Reading a minibinder's interface with the Veg protein

The target is the Veg protein from a Clostridiales bacterium, and the sequence used here may be one domain of it.

Target sequence: MPNQLGRIKSLLSAYQGCMVQLYAIGERNKILDTYGILEGVYPEVFVVQVEQGGYCRKYCYSYSEILTKRVKVTPALPYGRSIG

The binder is an 86-residue helical miniprotein.

Starting design: SLSPKELLEKAEEKIAIAQAEINRALDDPDLSKEEIKKLIEKGEEGGKELLEEIAPEISPEYEDKFNKVVADFKETYRQLREIANQ

The site is a group of target strands and their neighbouring loops. At one end lie Y42, P43 and E44 in a loop, followed by V45 and V47 on a strand. Another strand runs through Y55, C56, R57, K58, Y59, C60 and Y61, offering aromatic rings, positive charges and backbone groups. The binder starts with helix 1 lying across both regions and helix 3 reaching the target's Y55, C56 and K58.

Every structure and verdict here comes from prediction, with no affinity measured. Each mutant is made from the running best and compared with it, and the changes are always in the binder.

The change E9->S is predicted to give a worse binder. In helix 1, E9 rests against the target's P43, whereas serine only grazes P43 and Y42. Glutamate has a short hydrocarbon stretch beneath its charge that can cover a proline ring, and serine probably lacks the reach. The starting design remains the running best.

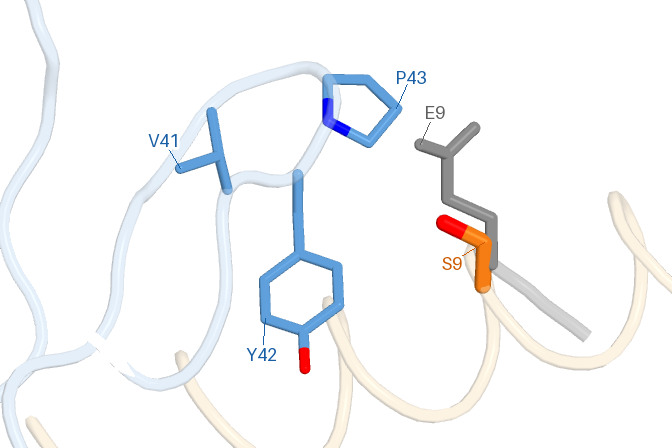
E9->S beside the target's V41, Y42 and P43, with the old side chain in gray, the new one in orange and target residues in blue. These views use one predicted model apiece and draw its polar contacts as dashes; the text counts only contacts that most of the models share.

Should A20->N/D30->A/D72->A be adopted, the target is expected to be held more weakly. N20, in helix 1, keeps alanine's contact with the target's C60, adds a hydrogen bond to its backbone and touches Y59. The two new alanines, however, remove salt bridges from loop residue D30 to the target's R28 and from D72 in helix 3 to its K58. The binder's Q19 also loses its hydrogen bond to K58. The blame cannot be divided among the three changes, and none is kept.

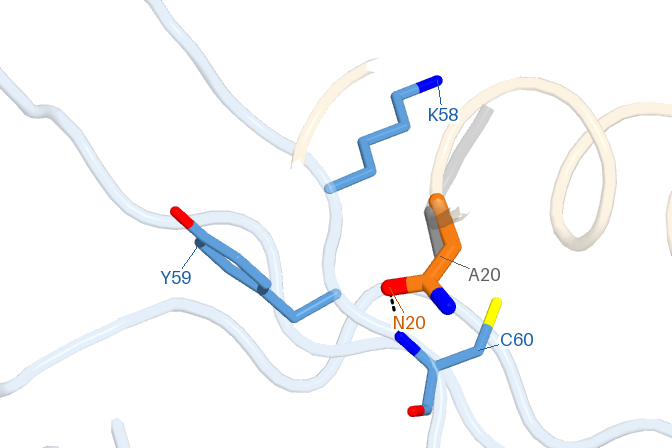
A20->N with the target's K58, Y59 and C60.

Our model estimates that E45->K/I54->V boosts binding. Both positions are in the binder's helix 2, and neither makes lasting contact with the target before or after, so the contacts do not explain the gain. An indirect effect of the charge reversal or the smaller hydrophobic side chain is possible. This mutant becomes the running best.

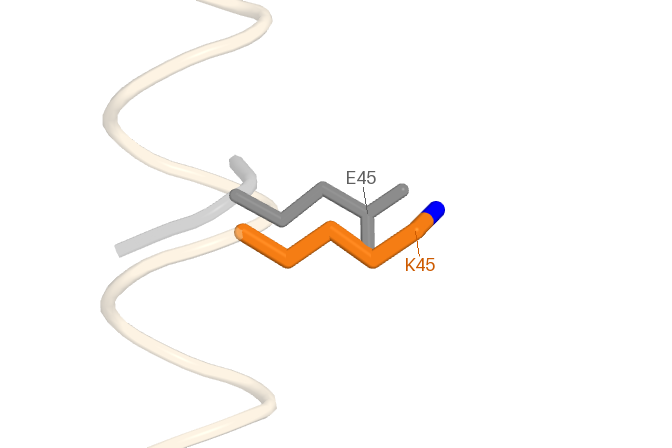
E45->K, with no target residue near enough to be drawn.

A16->L appears, in the prediction, severely detrimental to binding. A16 in helix 1 only brushes the target's Y42, V47 and C60, while leucine presses against Y42, V47 and K58. Elsewhere, the binder's A20 and D27 pick up the target's Y59, and D72 loses its salt bridge to K58. Filling a gap with a hydrophobic group often helps, but here the branched leucine may be wedging the helix out of its preferred seat. Alanine stays.

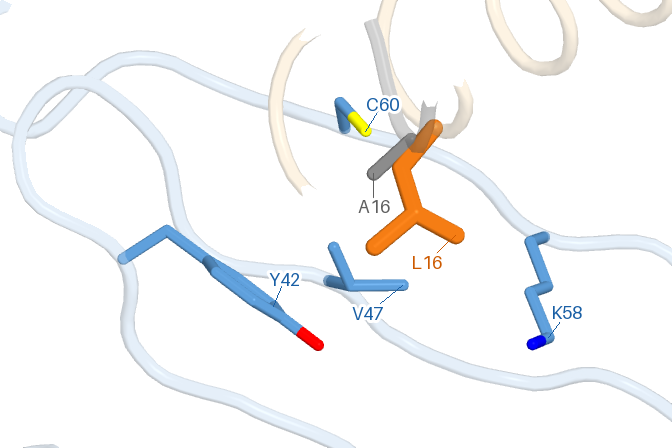
A16->L among the target's Y42, V47, K58 and C60.

Next to the running best, the E12->D/Q19->V/T76->N mutant is predicted to bind better. In helix 1, the shorter D12 still lies against the target's Y42 and now hydrogen-bonds to it, and A16 settles against the same ring. Q19 and T76, in helices 1 and 3, hardly reach the target's K58 in the running best, but V19 packs against it and N76 forms a hydrogen bond. That pairing suits lysine's hydrocarbon stem and polar tip. The binder's D72 loses both its salt bridge to K58 and an unfavourable approach to the target's E39. The three changes share the credit and all carry forward.

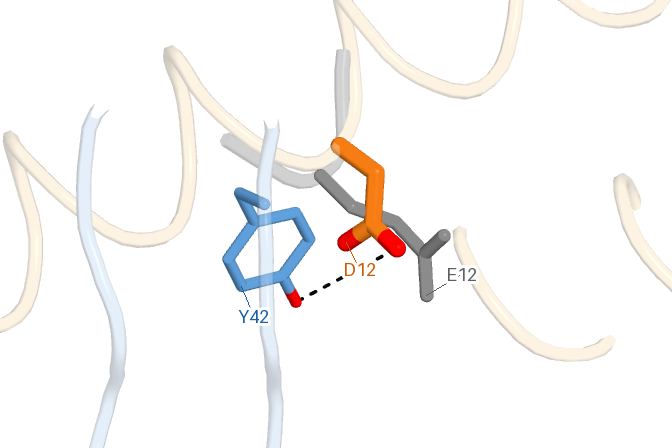
E12->D next to the target's Y42.

The model's output for E13->N/R24->M is badly impaired binding, with no reliable placement of the binder on the target. In the running best, E13 lies along the target's Y42 through V45 and hydrogen-bonds to the backbone of E44 and V45. Farther along helix 1, R24 bonds to the backbone of the target's C60. Asparagine is shorter and uncharged, and methionine cannot donate a side-chain hydrogen bond, so two anchors have plausibly gone at once. Both changes are discarded.

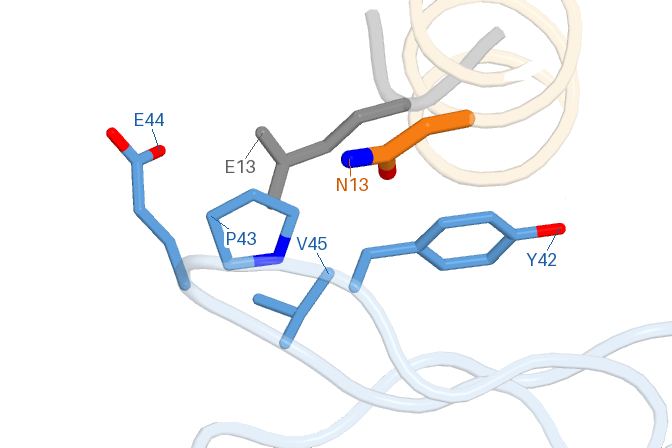
E13->N with the target's Y42, P43, E44 and V45.

The pair D12->I/L26->G is annotated as probably a much worse binder in the model. I12 still touches the target's Y42 but cannot hydrogen-bond to it. Glycine removes L26's packing against the target's R57 and may also loosen helix 1. The binder's E9, A16 and N76 lose their contacts with P43, Y42 and K58 respectively, while D72 returns to its earlier position near K58 and E39. The disturbance is widespread, either change could be responsible, and neither is kept.

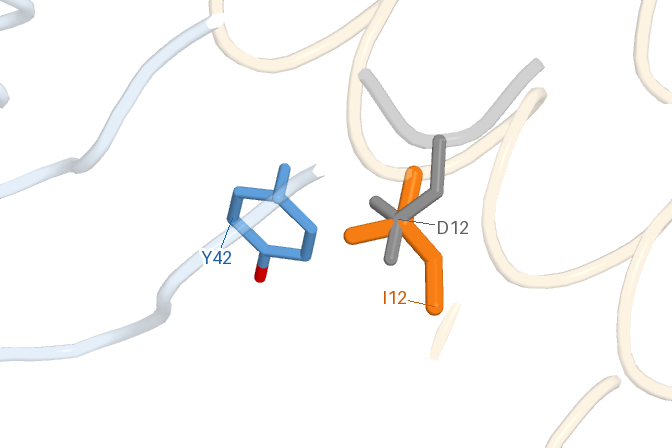
D12->I against the target's Y42.

Should R24->V/D27->Q/Q79->I be adopted, the predicted hold on the target becomes far weaker, and the model finds no trustworthy arrangement of the complex. Before the changes, R24 bonds to the backbone of the target's C60, D27 forms a salt bridge with its R57, and Q79 in helix 3 touches its Y55 and C56 while bonding to the C56 backbone. Valine and isoleucine have no polar side-chain groups and glutamine has no charge, so all three polar links are probably compromised. The running best stands.

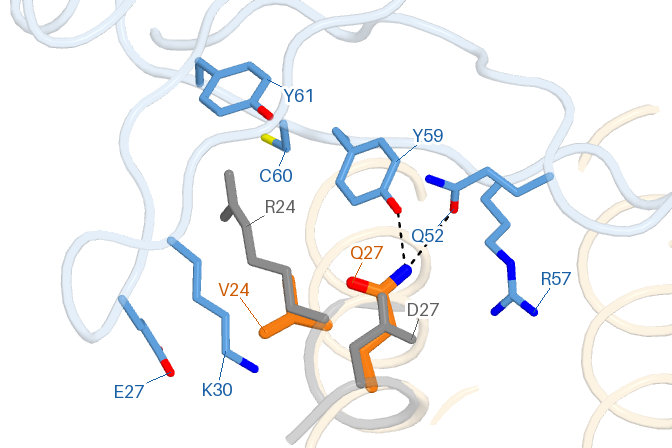
D27->Q and R24->V near the target's E27, K30, Q52, R57, Y59, C60 and Y61.

Our model estimates that A20->S strengthens binding. Serine keeps alanine's packing against the target's Y59 and C60 and adds a hydrogen bond to the C60 backbone. The binder's N23, R24 and D27 all gain contacts with Y59, although V19 slips off K58. A hydroxyl seems able to satisfy the strand's backbone at little cost in space. The earlier N20 made a bond to the same backbone, but it was larger and came with two other changes. S20 joins the running best.

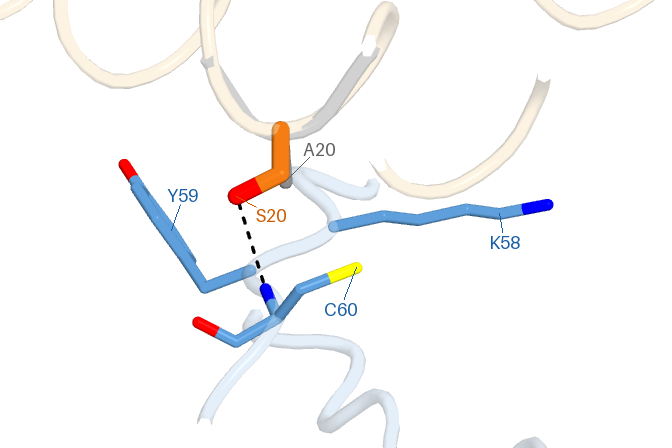
A20->S with the target's K58, Y59 and C60.

E82->I appears inconsequential for predicted binding. Near the end of helix 3, glutamate and isoleucine both lie against the target's Y55, though the binder's Q79 loses its packing on that ring. The contact seems to need some side-chain surface more than a charge. With no clear gain, E82 is retained.

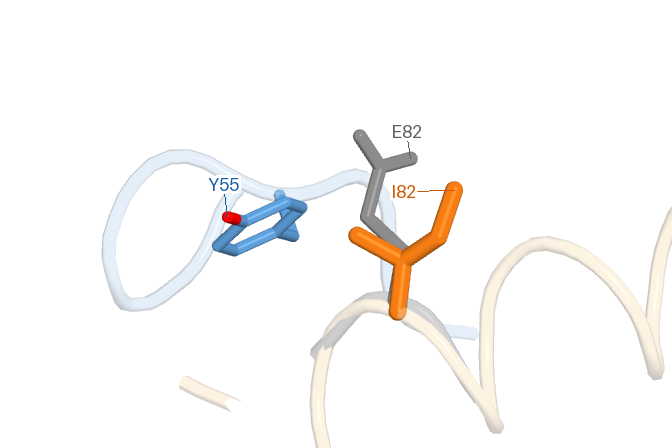
E82->I beside the target's Y55.

Compared with the running best, the L26->Y/D27->T mutant binds worse in the prediction. Tyrosine scarcely meets the target's R57, which leucine packed against. Threonine gives up D27's salt bridge to R57 and its hydrogen bond to the target's Y59. The binder's N23 also loses its hydrogen bonds to R57, suggesting that this end of helix 1 holds the arginine through a cooperative group of residues. Neither change goes forward.

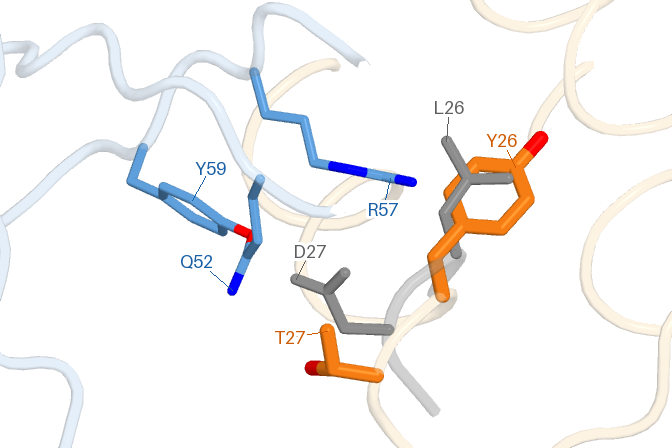
D27->T and L26->Y near the target's Q52, R57 and Y59.

For E13->Y/A16->M, the model returns greatly impaired binding. Y13 touches and hydrogen-bonds only to the target's E44, replacing glutamate's broad contact and its two backbone bonds. M16 touches the target's Y42, as alanine did. The binder's E9 and D12 lose their grip on P43 and Y42, while its R24, D28 and D30 find new contacts with the target's Y61 and K30. This pattern suggests that the added bulk tips helix 1 away from the loop around Y42. The mutant is set aside.

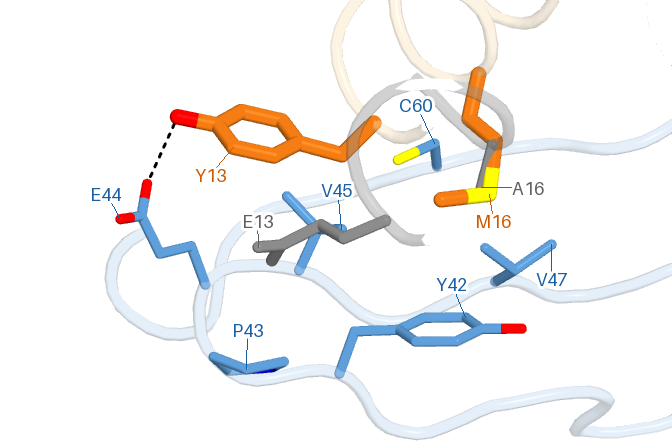
E13->Y and A16->M with the target's Y42, P43, E44, V45, V47 and C60.

The reversion D12->E is probably a neutral change, according to the model. Glutamate still packs against the target's Y42, but the hydrogen bond disappears, as does the contact between the binder's A16 and that ring. This isolates one member of the earlier E12->D/Q19->V/T76->N trio and suggests that D12's hydrogen bond was not the main source of the gain. D12 stays in place.

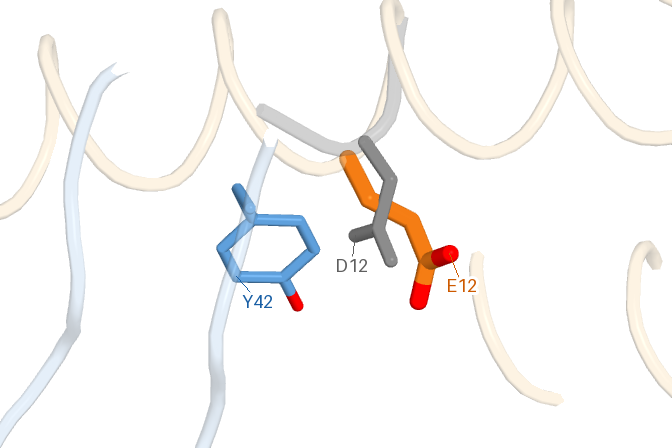
D12->E next to the target's Y42.

Should N23->D/D30->E be adopted, the target is expected to be held much more weakly. D23 gains a salt bridge to the target's R57 and keeps a bond to the K58 backbone, and E30 forms a salt bridge with the target's R28, which D30 now hardly reaches. Yet N23's hydrogen bonds to R57 and its packing on Y59 vanish. The binder's S20 and D27 also lose Y59, and L26 loses R57, though S20 gains a bond to the K58 backbone. Asparagine both donates and accepts hydrogen bonds, whereas charged aspartate only accepts, which may upset this network despite the new salt bridges. The pair is dropped.

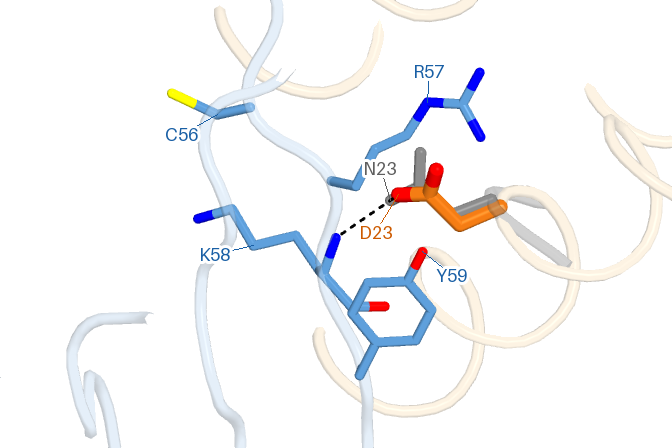
N23->D with the target's C56, R57, K58 and Y59.

Our model estimates that I83->L leaves binding about the same. Both side chains lie against the target's Y55 from the end of helix 3. They are equally large and similarly hydrophobic, and the ring seems indifferent to where the branch falls. I83 is kept.

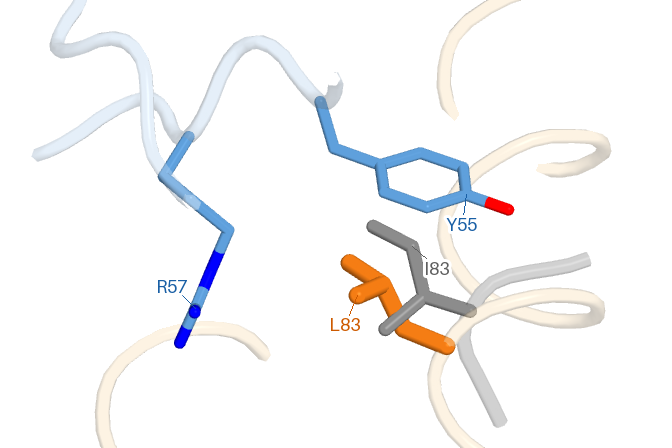
I83->L near the target's Y55 and R57.

D27->S/Q79->R appears highly detrimental to modelled binding. Serine only skims the target's Q52, R57 and Y59, with neither of aspartate's polar links. R79 gives up glutamine's packing on the target's Y55 and its bond to the C56 backbone, and it brings positive charge toward an already basic strand. The binder's E82 loses Y55, and N23 again loses its hydrogen bonds to R57. As the same N23 bonds went with L26->Y/D27->T, D27 may help position the arginine. The running best is unchanged.

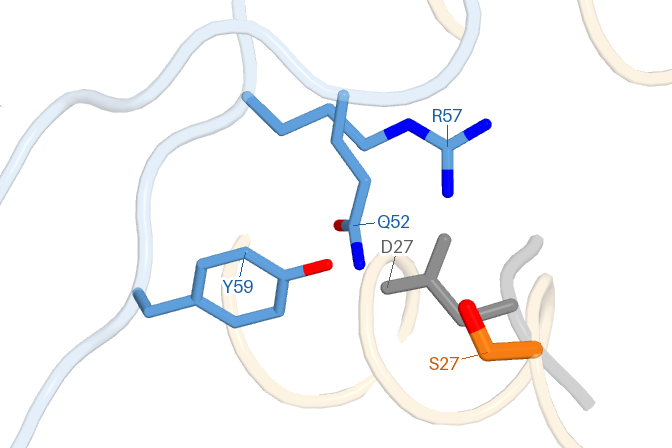
D27->S with the target's Q52, R57 and Y59.

Set beside the running best, the I83->M mutant is predicted to bind about equally well. Methionine keeps the contact with the target's Y55 and extends to R57, while the binder's L26 loses R57 and A16 loses Y42. The gains and losses may offset one another. Position 83 evidently accommodates several hydrophobic shapes, and isoleucine remains.

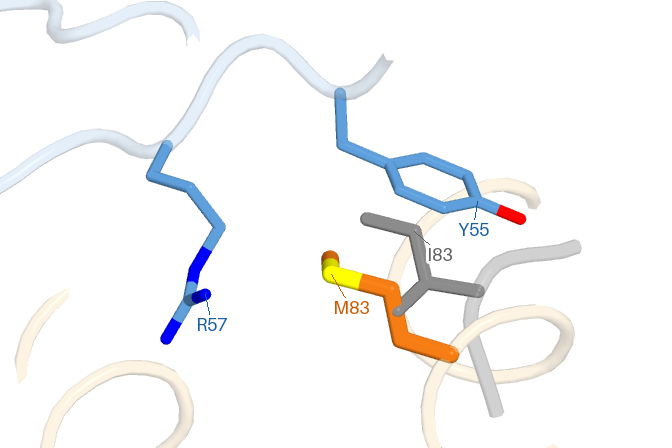
I83->M near the target's Y55 and R57.

The model's output for A16->N is essentially unaltered binding. In place of alanine's contact with the target's Y42, asparagine hydrogen-bonds to Y42 and K58 and packs against V47. In exchange, the binder's N76 loses its bond to K58 and N23 loses its bonds to R57. Asparagine is not much smaller than leucine, so size alone is unlikely to explain the earlier result here, and an amide may earn its room by finding polar partners. A16 is retained.

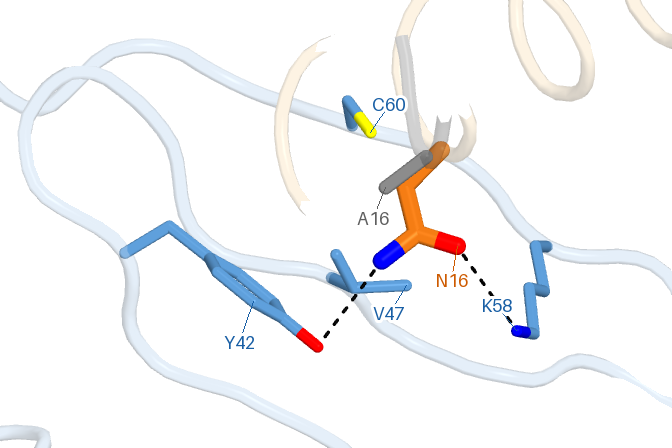
A16->N among the target's Y42, V47, K58 and C60.

The computed annotation for D30->N is that it is probably neutral. Both versions of this loop residue make only glancing contact with the target's R28. With no steady salt bridge in the running best, removing the charge presumably costs little. The change is not adopted.

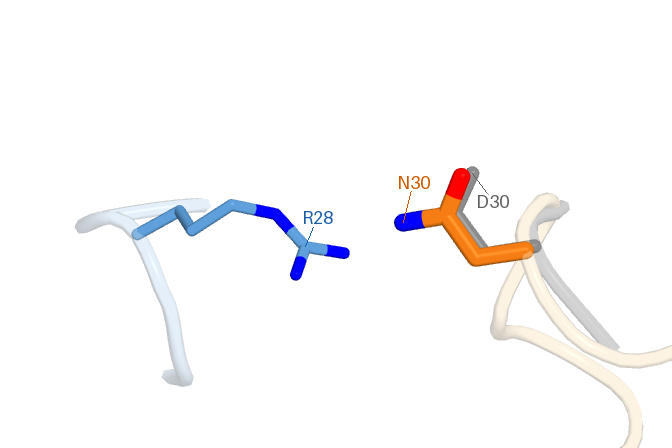
D30->N near the target's R28.

The best design overall is the one reached with A20->S. It carries E12->D/Q19->V/A20->S/E45->K/I54->V/T76->N, is predicted to bind far better than the start, and has a confidently modelled interface.

Final design: SLSPKELLEKADEKIAIAVSEINRALDDPDLSKEEIKKLIEKGEKGGKELLEEVAPEISPEYEDKFNKVVADFKENYRQLREIANQ

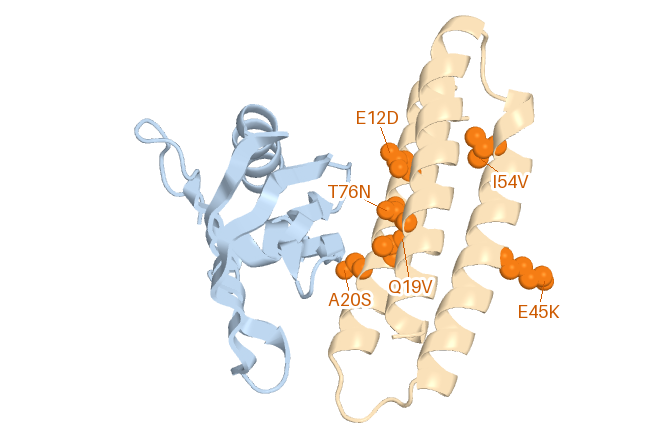
The final complex, with the target in pale blue, the binder in pale orange and the side chains that differ from the start as orange spheres.

For this target, the predictions favor a helix that reaches backbone groups with well-placed polar side chains. At one end, the binder's E13 bonds to the backbone of the target's E44 and V45, flanked by E9 on P43, an aspartate or glutamate at 12 on Y42, and I17 on V45. Position 16 suits alanine and tolerates asparagine. In the middle, a small hydroxyl at 20 is the one gain traced to a single change, with S20 and R24 both bonding to the target's C60 backbone. The binder's N23, L26 and D27 then offer an amide, a hydrophobic surface and a negative charge to the target's R57. From helix 3, the amides N76 and Q79 meet the target's K58 and the C56 backbone. The case for E13, N23, R24, L26, D27, N76 and Q79 rests on contacts and combined changes, so their individual worth is uncertain.

The predictions leave more freedom at binder position 30, and at 82 and 83, where each side chain tried still covers the target's Y55. They argue against shortening E9 to serine, putting a bulky hydrophobic residue at 16, removing the polar groups that meet the target's backbone, giving up the charge at 27, or trading an established hydrogen-bond network for extra salt bridges.